A lysine sat in a loop of our target, a type II toxin-antitoxin system PemK/MazF family toxin from Coriobacteriia, and our starting antibody Fv reached it with both chains. Every structure and binding effect you will meet here was predicted by computation, and none was measured.

The target, possibly a single domain of the protein, was: MRGEVWTVAGSGYASKPRPAVVVQSDGIDSFESTIVCLLTTDGSIRCDTRVAVSPDEQNGLKKPCFVMADKIITMRKSSLGKKLGELSCDDMSKVDEALRASLGI

The starting Fv was: VH: EVQLVESGGGLVKPGGSLRLSCAASGFTFSDYDMHWVRQAPGKGLEWVSSISPSGDFIYYADSVKGRFTISRDNSGNSLFLQMNSLRVEDTAVYYCARETYFKSGGDYSWALDNWGQGTLVTVSS VL: QSVLTQTPSASGTPGQRVTISCSGSRSLDDYGDVYWFQQFPGAAPQLLIYRDDKRASGVPARFSGSKSDTSASLAISGLRSEDEAHYYCAAGGWVDDPYVFGGGTKVTVL

Folding the sequences together gives this model.
């Protein structure tokens, strides 16, 4: 579902998973794929395509992170690892604004 | 058996360049995050850089940003560190290390579980 | 990046318990998981402990790790002459966070 935070398992199960947030509309029936934005802990880049998210029990993040609205990835649903949680409605609204800025819409 | 073998170290003057290599064997290299960690003579360990399996996630210590470039060749099972504008304080043994993500009892963990023997870089006038 | 602090040395006789401490200027939870590495002279570091208290494969049970709010400890029970080495704590490694290392502790077996 949109707003869920998952780890990306990728092709290398021995590789450290990285958190991603689902940004694909819930109205899209795409059985095998989903669209995500990656997260980073690197706060050195401050721009309107990056969204600061504080860790909490709802989202399952261990540290402050930034949603990278400029790192939009389509991936197989089978490449998602573990569900960590969900972003709040307020944080997802900020992600929506960052996506509009990233895509020029 | 996992093996990591570094090469390319040597003596270089300040401002010079060196390229380090790490040859990997005994595991599927393209599945793992890889790191460079250095140790100045008689001193502790310092993390230098990391690269994800696909090369999409690359990170550097502040002390080396803009001067060092990590890269990998997955078909050749090799990790690289291009070191430019070298300084005396870059003098160290440089280790390549494999970072493994593993599942145990339903929990996930990760660690730098395998290291090469290191290659010495000396930056001196 | 914050520095992890270790005392530079510790010693014991065979059979004794030696404890090595590692502390941060802040809560260790802010750095992530705690690790311990053993390094013999002229050799690469080897992983002993990951995720605060988990032993790496092949590491004897006499090595144990623990973590509190601002400090972590490595204990070596039943000290043996082959345990003479440098020991480094480390923390970090979550997602794209760098690993940070302590300055190391030399353990001497008397």
């Amino acid at each position: 579902m949109r707003g869920e935070v998952w780890t990306v398992a990728g092709s290398g199960y021995a590789s450290k998973p990285r958190p991603a947030v689902v940004v694909q509309s819930d109205g899209i029936d795409s059985f095998e794929s989903t669209i995500v934005c990656l997260l980073t802990t690197d706060g050195s880049i401050r721009c309107d395509t990056r969204v600061a998210v504080s860790p909490d029990e709802q989202n399952g993040l261990k540290k402050p992170c930034f949603v990278m609205a400029d790192k939009i990835i389509t991936m197989r649903k089978s490449s998602l690892g573990k569900k960590l949680g969900e972003l709040s409605c307020d944080d997802m609204s900020k992600v929506d604004e960052a996506l509009r800025a990233s895509l020029g819409i | 058996e996992v093996q990591l073998v570094e090469s390319g170290g040597g003596l270089v003057k300040p401002g010079g360049s060196l390229r380090l290599s790490c040859a990997a064997s005994g595991f599927t290299f393209s599945d793992y995050d890889m790191h460079w960690v250095r140790q100045a003579p008689g001193k502790g360990l310092e993390w230098v850089s990391s690269i994800s399996p696909s090369g999409d996630f690359i990170y550097y210590a502040d002390s080396v940003k803009g001067r060092f470039t990590i890269s990998r060749d997955n078909s050749g099972n090799s990790l690289f560190l291009q070191m430019n504008s070298l300084r005396v304080e870059d003098t160290a043994v440089y280790y390549c290390a494999r970072e493994t993500y593993f599942k145990s009892g339903g929990d996930y963990s990760w660690a730098l579980d395998n290291w090469g023997q290191g290659t010495l870089v000396t930056v001196s006038s | 990046q914050s520095v992890l602090t270790q005392t530079p040395s510790a010693s014991g006789t065979p059979g004794q318990r030696v404890t090595i401490s590692c502390s941060g200027s802040r809560s260790l939870d802010d750095y992530g998981d705690v690790y311990w590495f053993q390094q013999f002279p002229g050799a690469a570091p080897q992983l002993l402990i990951y995720r605060d208290d988990k032993r790496a494969s092949g590491v004897p049970a006499r090595f144990s790790g623990s973590k509190s709010d601002t400090s972590a400890s490595l204990a070596i029970s039943g000290l043996r002459s082959e345990d003479e080495a440098h020991y480094y704590c480390a923390a970090g490694g979550w997602v794209d966070d760098p690993y940070v290392f302590g300055g190391g502790t030399k353990v001497t077996v008397l």

I'll number each chain sequentially and mark antibody residues VH or VL; all others belong to the target. Our lysine, Lys16, lay in the loop from Ser11 to Pro17, just ahead of a strand carrying Arg18 and Pro19. A script chose the swaps, and each variant was compared with its parent, the best design so far.

We began with VH Y101R + VL G93N + VL D96Y. VH Tyr101, in CDR-H3, lay along Ala14 through Pro17, with a backbone hydrogen bond to Ala14. In CDR-L3, the backbone of VL Gly93 bonded to Lys16, and VL Asp96 hydrogen-bonded to Thr40 and Thr41. Once these swaps were made, the predicted interaction was undermined. No reliable pose emerged, though an arginine beside Lys16 may have been repelled.

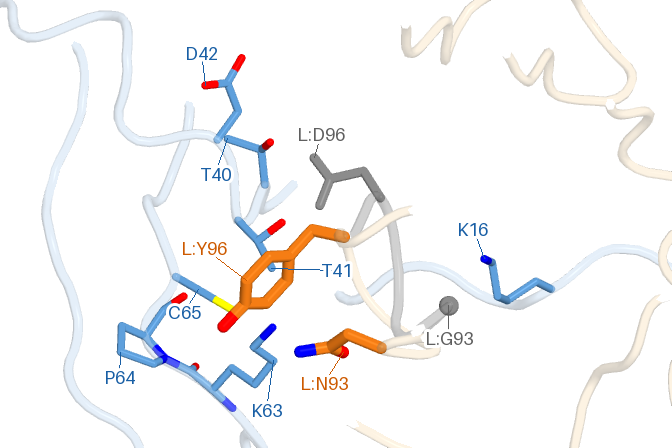
VL D96Y + VL G93N are overlaid on the parent's pose near Lys16, Thr40 and Thr41, with old side chains gray, new ones orange and target residues blue. Here and below, any dashes link polar atoms that lie close in one sampled model; the description keeps to bonds found in a majority of the models.

Next came VH Y32S + VH F57V + VH Y101D. VH Tyr32, in CDR-H1, rested against Ala14; VH Phe57, in CDR-H2, against Arg18 and Leu38; and VH Tyr101 along the lysine's loop. The predicted verdict was greatly reduced binding. The model could not place this variant with confidence, perhaps because trading aromatic rings for small side chains removed too much packing surface.

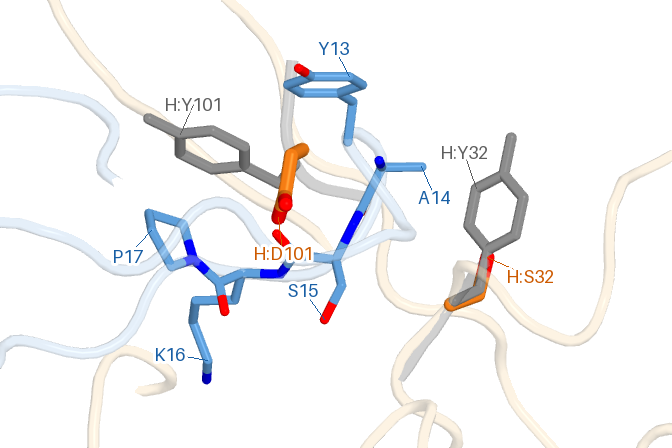
VH Y101D + VH Y32S are overlaid on the parent's pose beside Tyr13 through Pro17.

VH Y101E + VL G93E + VL V95I surrounded Lys16: the tyrosine packed against it, while VL Gly93 and VL Val95 bonded to it through their backbones, the valine also touching Pro19. With these in place, predicted binding fell sharply. The pose was uncertain, but evidently adding acids near a lysine was not enough.

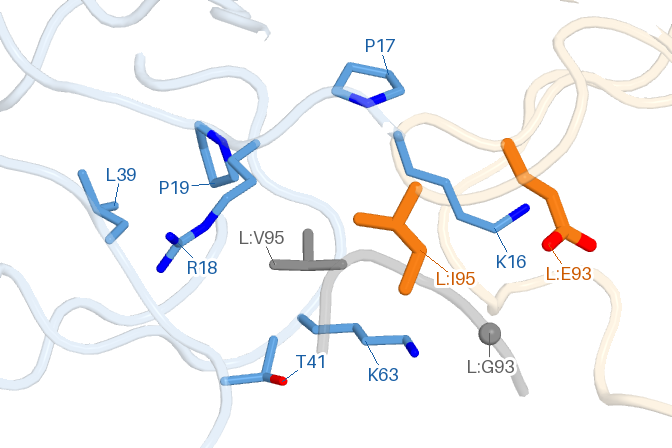
VL V95I + VL G93E are shown with Lys16, Arg18 and Pro19.

In VH D33E + VH P53L + VL D97L, VH Asp33 had hydrogen-bonded to Ser15 and the Lys16 backbone and formed a salt bridge with Arg18. VH Pro53 had leaned on Ser15, and VL Asp97 had engaged Thr41 and Lys63. Once they were swapped, the modelled interaction weakened. No dependable pose resulted; glutamate kept the charge, but its extra length may have spoiled the geometry.

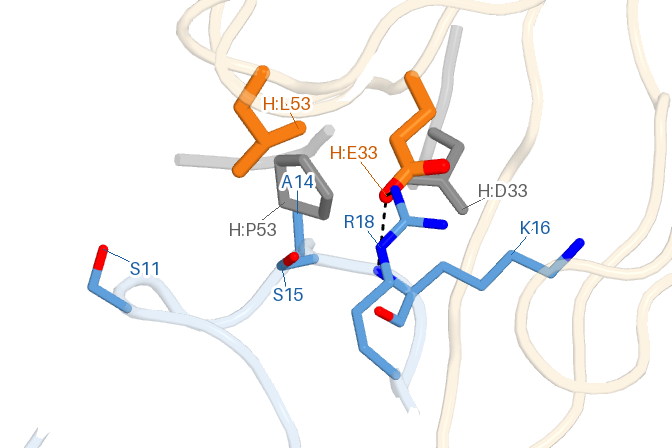
VH D33E + VH P53L are shown with Ser15, Lys16 and Arg18.

VH D33N + VL V95E + VL D97L replaced the salt-bridge partners of Arg18 and Lys63, along with the valine on Pro19. The computed verdict was much poorer binding. Without a settled pose, I can only suspect the neutralized aspartates and the charge placed against a proline ring.

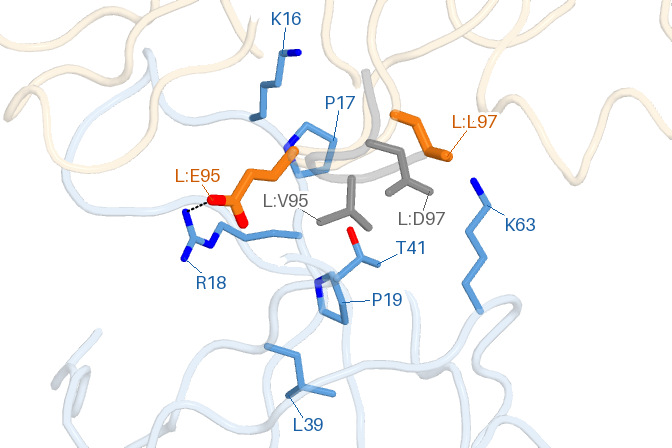
VL V95E + VL D97L are shown with Pro19, Thr41 and Lys63.

VH D33E + VL D96N + VL D97S changed the aspartate at Arg18 and the pair that hydrogen-bonded to Thr41. With these in place, predicted binding fell. The pose again remained unclear, so keeping all three side chains polar had not sufficed.

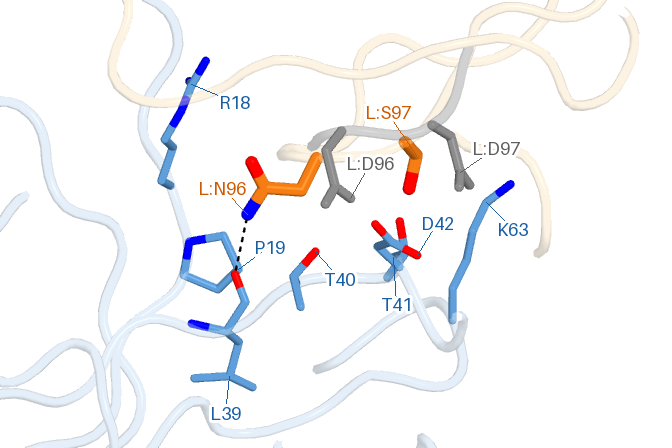
VL D96N + VL D97S are shown with Thr40, Thr41 and Lys63.

VH Y101H + VL G93Y + VL D96E revisited the tyrosine along the loop, the glycine at Lys16 and the aspartate at Thr40 and Thr41. Once these were made, the predicted interaction suffered. There was no trustworthy pose, though histidine offers less surface than tyrosine, and a ring may not have fitted in the glycine's place.

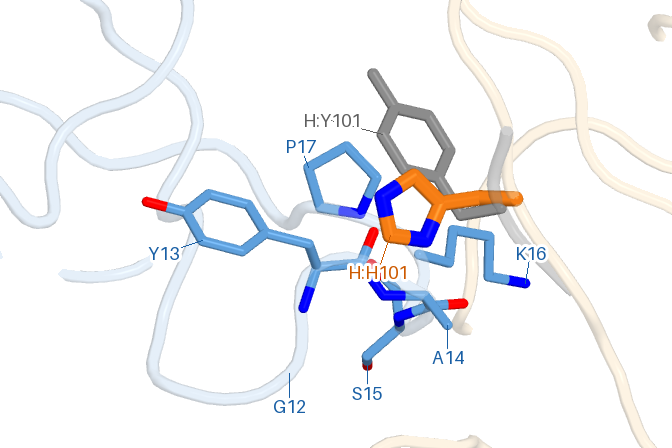
VH Y101H is overlaid on the parent's pose beside Ala14 through Pro17.

Then came VH T100V + VL D96V + VL D97E. VH Thr100 only grazed Ala14, while the two VL aspartates held Thr41 and, between them, Thr40 and Lys63. The predicted verdict was essentially unchanged binding, and we kept the parent. The pose shifted: VH Val100 still grazed Ala14, VL Val96 packed against Pro19 and Thr41, and VL Glu97 against Lys62 and Lys63. VH Asp56 gained a salt bridge with Lys71. New contacts apparently offset the lost polar ones.

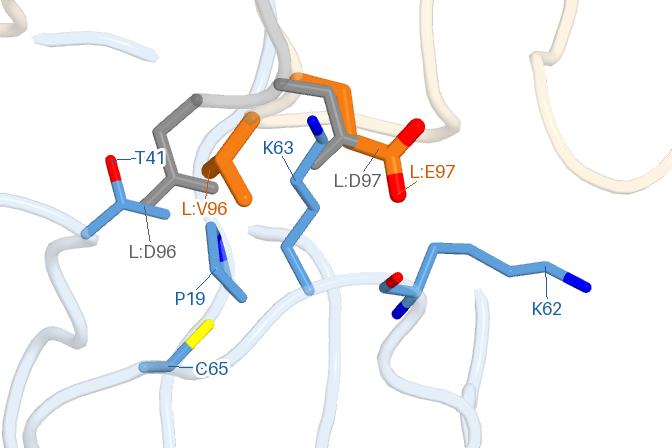
VL D96V + VL D97E are shown near Pro19, Thr41, Lys62 and Lys63, with the parent overlaid on the new pose.

VH T100V + VH Y101E + VL V95L altered the residue brushing Ala14, its neighbor along the loop and the valine at Lys16 and Pro19. With these in place, computed binding dropped steeply. No pose was convincing. Since VH T100V had just appeared in a tolerated variant, suspicion fell more on the other swaps.

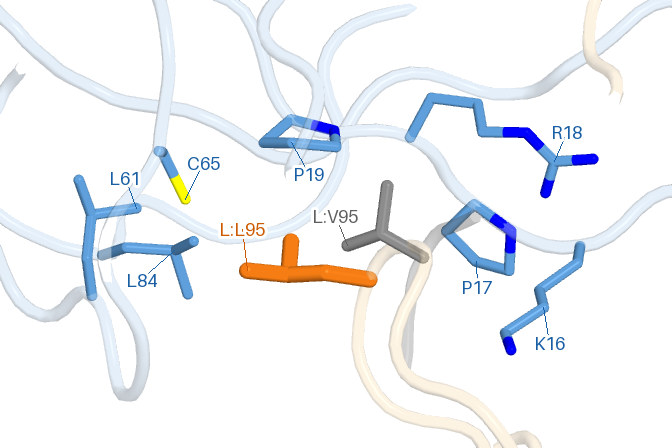
VL V95L is shown with Lys16, Pro17, Arg18 and Pro19.

VH D33G + VH P53V + VH F57G replaced side chains that met Ser15, Arg18 and Leu38. Once they were swapped, the predicted interaction was severely undermined. The model found no firm pose, plausibly because the glycines left Arg18 with neither its counter-charge nor its aromatic neighbor.

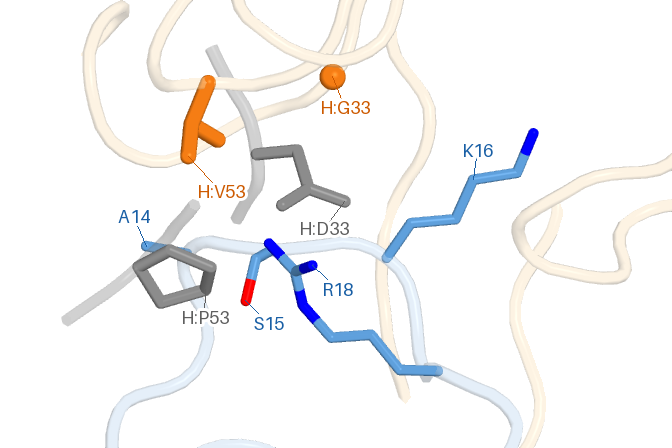
VH D33G + VH P53V are shown with Ser15, Lys16 and Arg18.

VH P53V + VH F57V + VL D97V put valine in place of the proline on Ser15, the ring on Arg18 and Leu38, and the acid at Lys63. The modelled verdict was reduced binding. With the pose unresolved, my guess is that hydrophobicity alone could not replace those shapes and that charge.

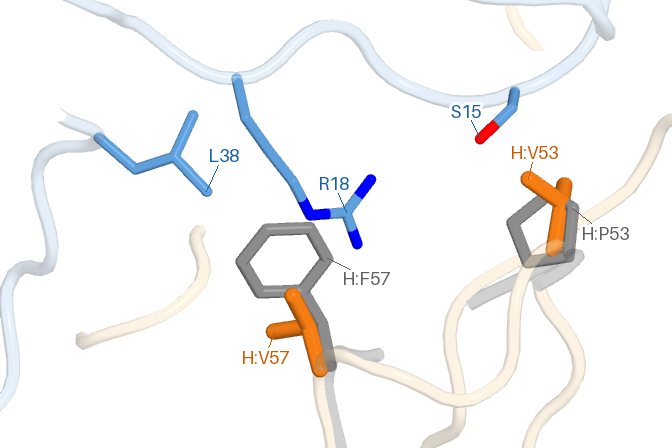
VH P53V + VH F57V are overlaid on the parent's pose beside Ser15, Arg18 and Leu38.

Next was VH S54D + VH F57K + VL V95L. VH Ser54, in CDR-H2, had no lasting contact; VH Phe57 covered Arg18 and Leu38; VL Val95 met Lys16 and Pro19. With these in place, predicted binding rose greatly, and this became the parent. VH Asp54 hydrogen-bonded to Ser11 through both side chain and backbone. VL Leu95 spread across Arg18, Pro19 and Leu39 through Thr41, while VH Lys57 hardly reached Arg18. Elsewhere, VH Lys103 bonded to the Tyr13 backbone, and VL Asp96 let go of Thr41. The new anchor and broader packing probably outweighed the lost ring, though no swap was tested alone.

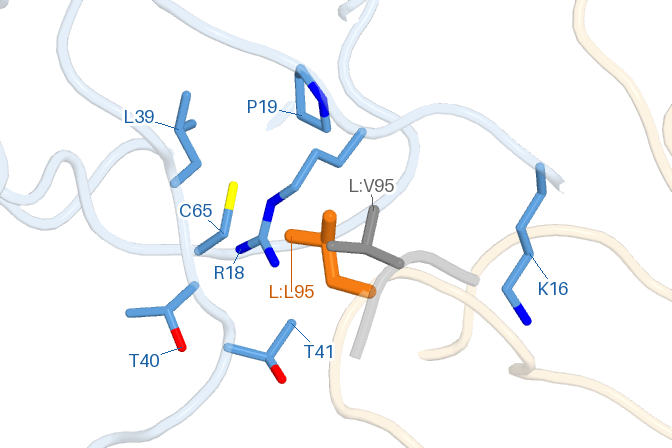
VL V95L is shown with Arg18, Pro19, Leu39, Thr40 and Thr41.

On that parent we tried VH P53G + VH K103D + VH W110Y. The proline now packed against Ser11, Gly12 and Ser15; in CDR-H3, the lysine held Tyr13 and the tryptophan lay against Lys16 and Lys62. Once these were swapped, the predicted interaction weakened drastically. VH Asp103 found a salt bridge with Lys82, and VH Tyr110 touched Lys16 and bonded to the Pro17 backbone. But VH Gly53 merely brushed Ser15, and VH Asp31 lost its backbone bonds to Ala14 and Ser15. A looser hold on the loop likely cost more than the new contacts repaid.

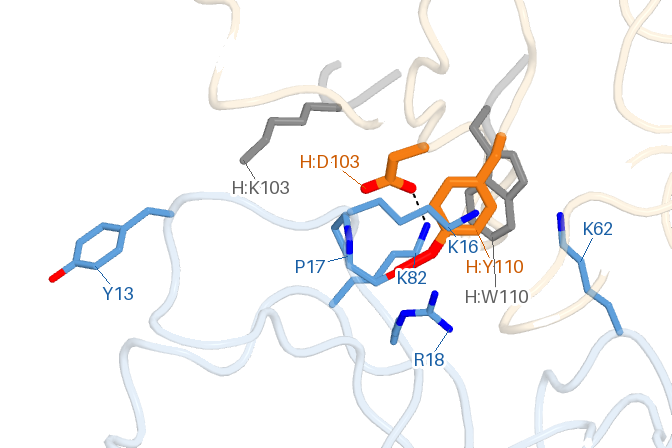
VH W110Y + VH K103D are shown with Tyr13, Lys16, Pro17 and Lys82.

VH Y32L + VL G32N + VL G93L changed the ring on Ala14, a CDR-L1 glycine skimming Lys62 and Lys63, and the glycine bonded to Lys16. The computed verdict was far weaker binding. No credible pose explained it, though glycine can adopt backbone shapes that other residues resist.

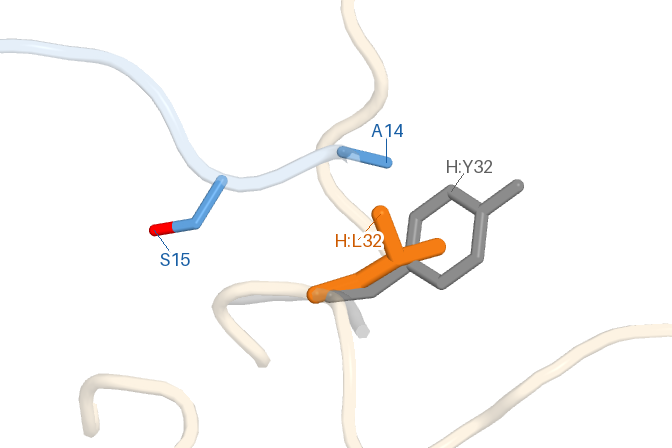
VH Y32L is overlaid on the parent's pose beside Ala14 and Ser15.

In VH G55E + VH K57F + VL P98V, the lysine had scarcely touched Arg18, and neither the glycine nor the proline made a steady contact. With these in place, predicted binding rose, and this variant became the parent. The restored VH Phe57 packed against Arg18, Leu38 and Met68, while VH Glu55 and VL Val98 stayed off the target. The pose shifted, giving salt bridges from VH Asp33 to Arg18 and VH Asp56 to Lys71, although VH Lys103 lost its bond to Tyr13. A ring probably suited this greasy patch better than a positive charge beside arginine, but the other swaps may have helped indirectly.

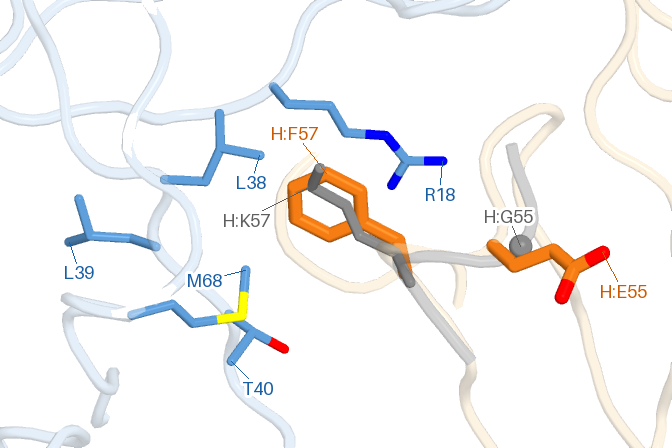
VH K57F + VH G55E are shown near Arg18, Leu38 and Met68, with the parent overlaid on the new pose.

VH Y101E + VH W110F + VL L95I replaced the tyrosine along Ala14 through Pro17, the tryptophan on Lys16 and the leucine on Pro19. Once these were made, the modelled interaction was badly undermined. VH Phe110 packed against Ser15 through Pro17, and VL Ile95 against Pro19 and Lys63. VH Glu101, however, only skimmed Tyr13 and Ala14, so losing the tyrosine's packing and backbone bond seemed the likeliest cause.

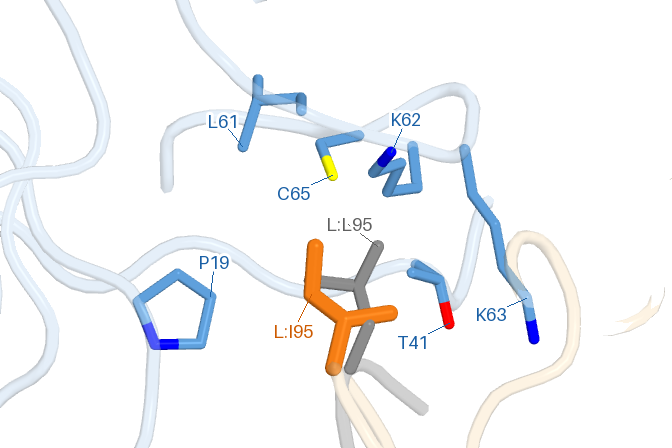
VL L95I is shown with Pro19, Thr41 and Lys63.

VH Y101E + VH S104N + VH D113G combined that same tyrosine with two CDR-H3 positions lacking steady contacts. The predicted verdict was reduced binding. The outlying positions still made none, and VH Glu101 just grazed Ala14. VH Trp110 gained contacts with Ala14 and Pro17, but VH Asp33 lost its bond to the Lys16 backbone. This again suggested that the tyrosine helped seat the loop.

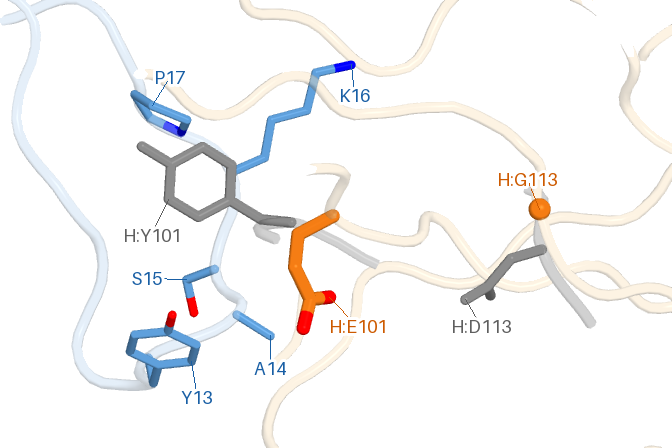
VH Y101E + VH D113G are shown with Tyr13 through Pro17.

The best design, then, carried VH S54D + VH G55E + VL V95L + VL P98V, with VH Phe57 restored. It was predicted to bind far better than the start, with moderate confidence in its interface.

Its sequence was: VH: EVQLVESGGGLVKPGGSLRLSCAASGFTFSDYDMHWVRQAPGKGLEWVSSISPDEDFIYYADSVKGRFTISRDNSGNSLFLQMNSLRVEDTAVYYCARETYFKSGGDYSWALDNWGQGTLVTVSS VL: QSVLTQTPSASGTPGQRVTISCSGSRSLDDYGDVYWFQQFPGAAPQLLIYRDDKRASGVPARFSGSKSDTSASLAISGLRSEDEAHYYCAAGGWLDDVYVFGGGTKVTVL

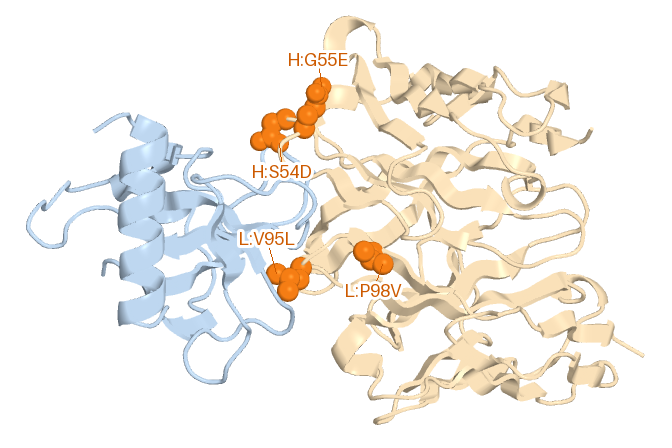
The whole final complex is shown with the target pale blue, the binder pale orange and side chains differing from the start as orange spheres.

So what did this target want? Above all, the predictions favored a close hold on the loop from Ser11 to Pro17: backbone bonds from VH Asp31, rings at VH Tyr32, VH Pro53, VH Tyr101 and VH Trp110, and a hydrogen-bonding acid at VH Asp54. They favored acids facing its basic residues, with VH Asp33 at Arg18, VH Glu99 at Lys16, VH Asp56 at Lys71, VL Asp96 at Lys63 and VL Asp97 at both Lys16 and Arg18, though that VL pair tolerated some change. For the hydrophobic patches, they favored VH Phe57 on Leu38 and Met68, and VL Leu95 on Pro19.

They disfavored stripping rings from the loop's surface, even to offer Lys16 another acid. Every variant replacing VH Tyr101, VH Tyr32, VH Asp33, VH Pro53 or VL Gly93 was predicted to bind worse, and although those swaps always came in company, I would leave these residues alone.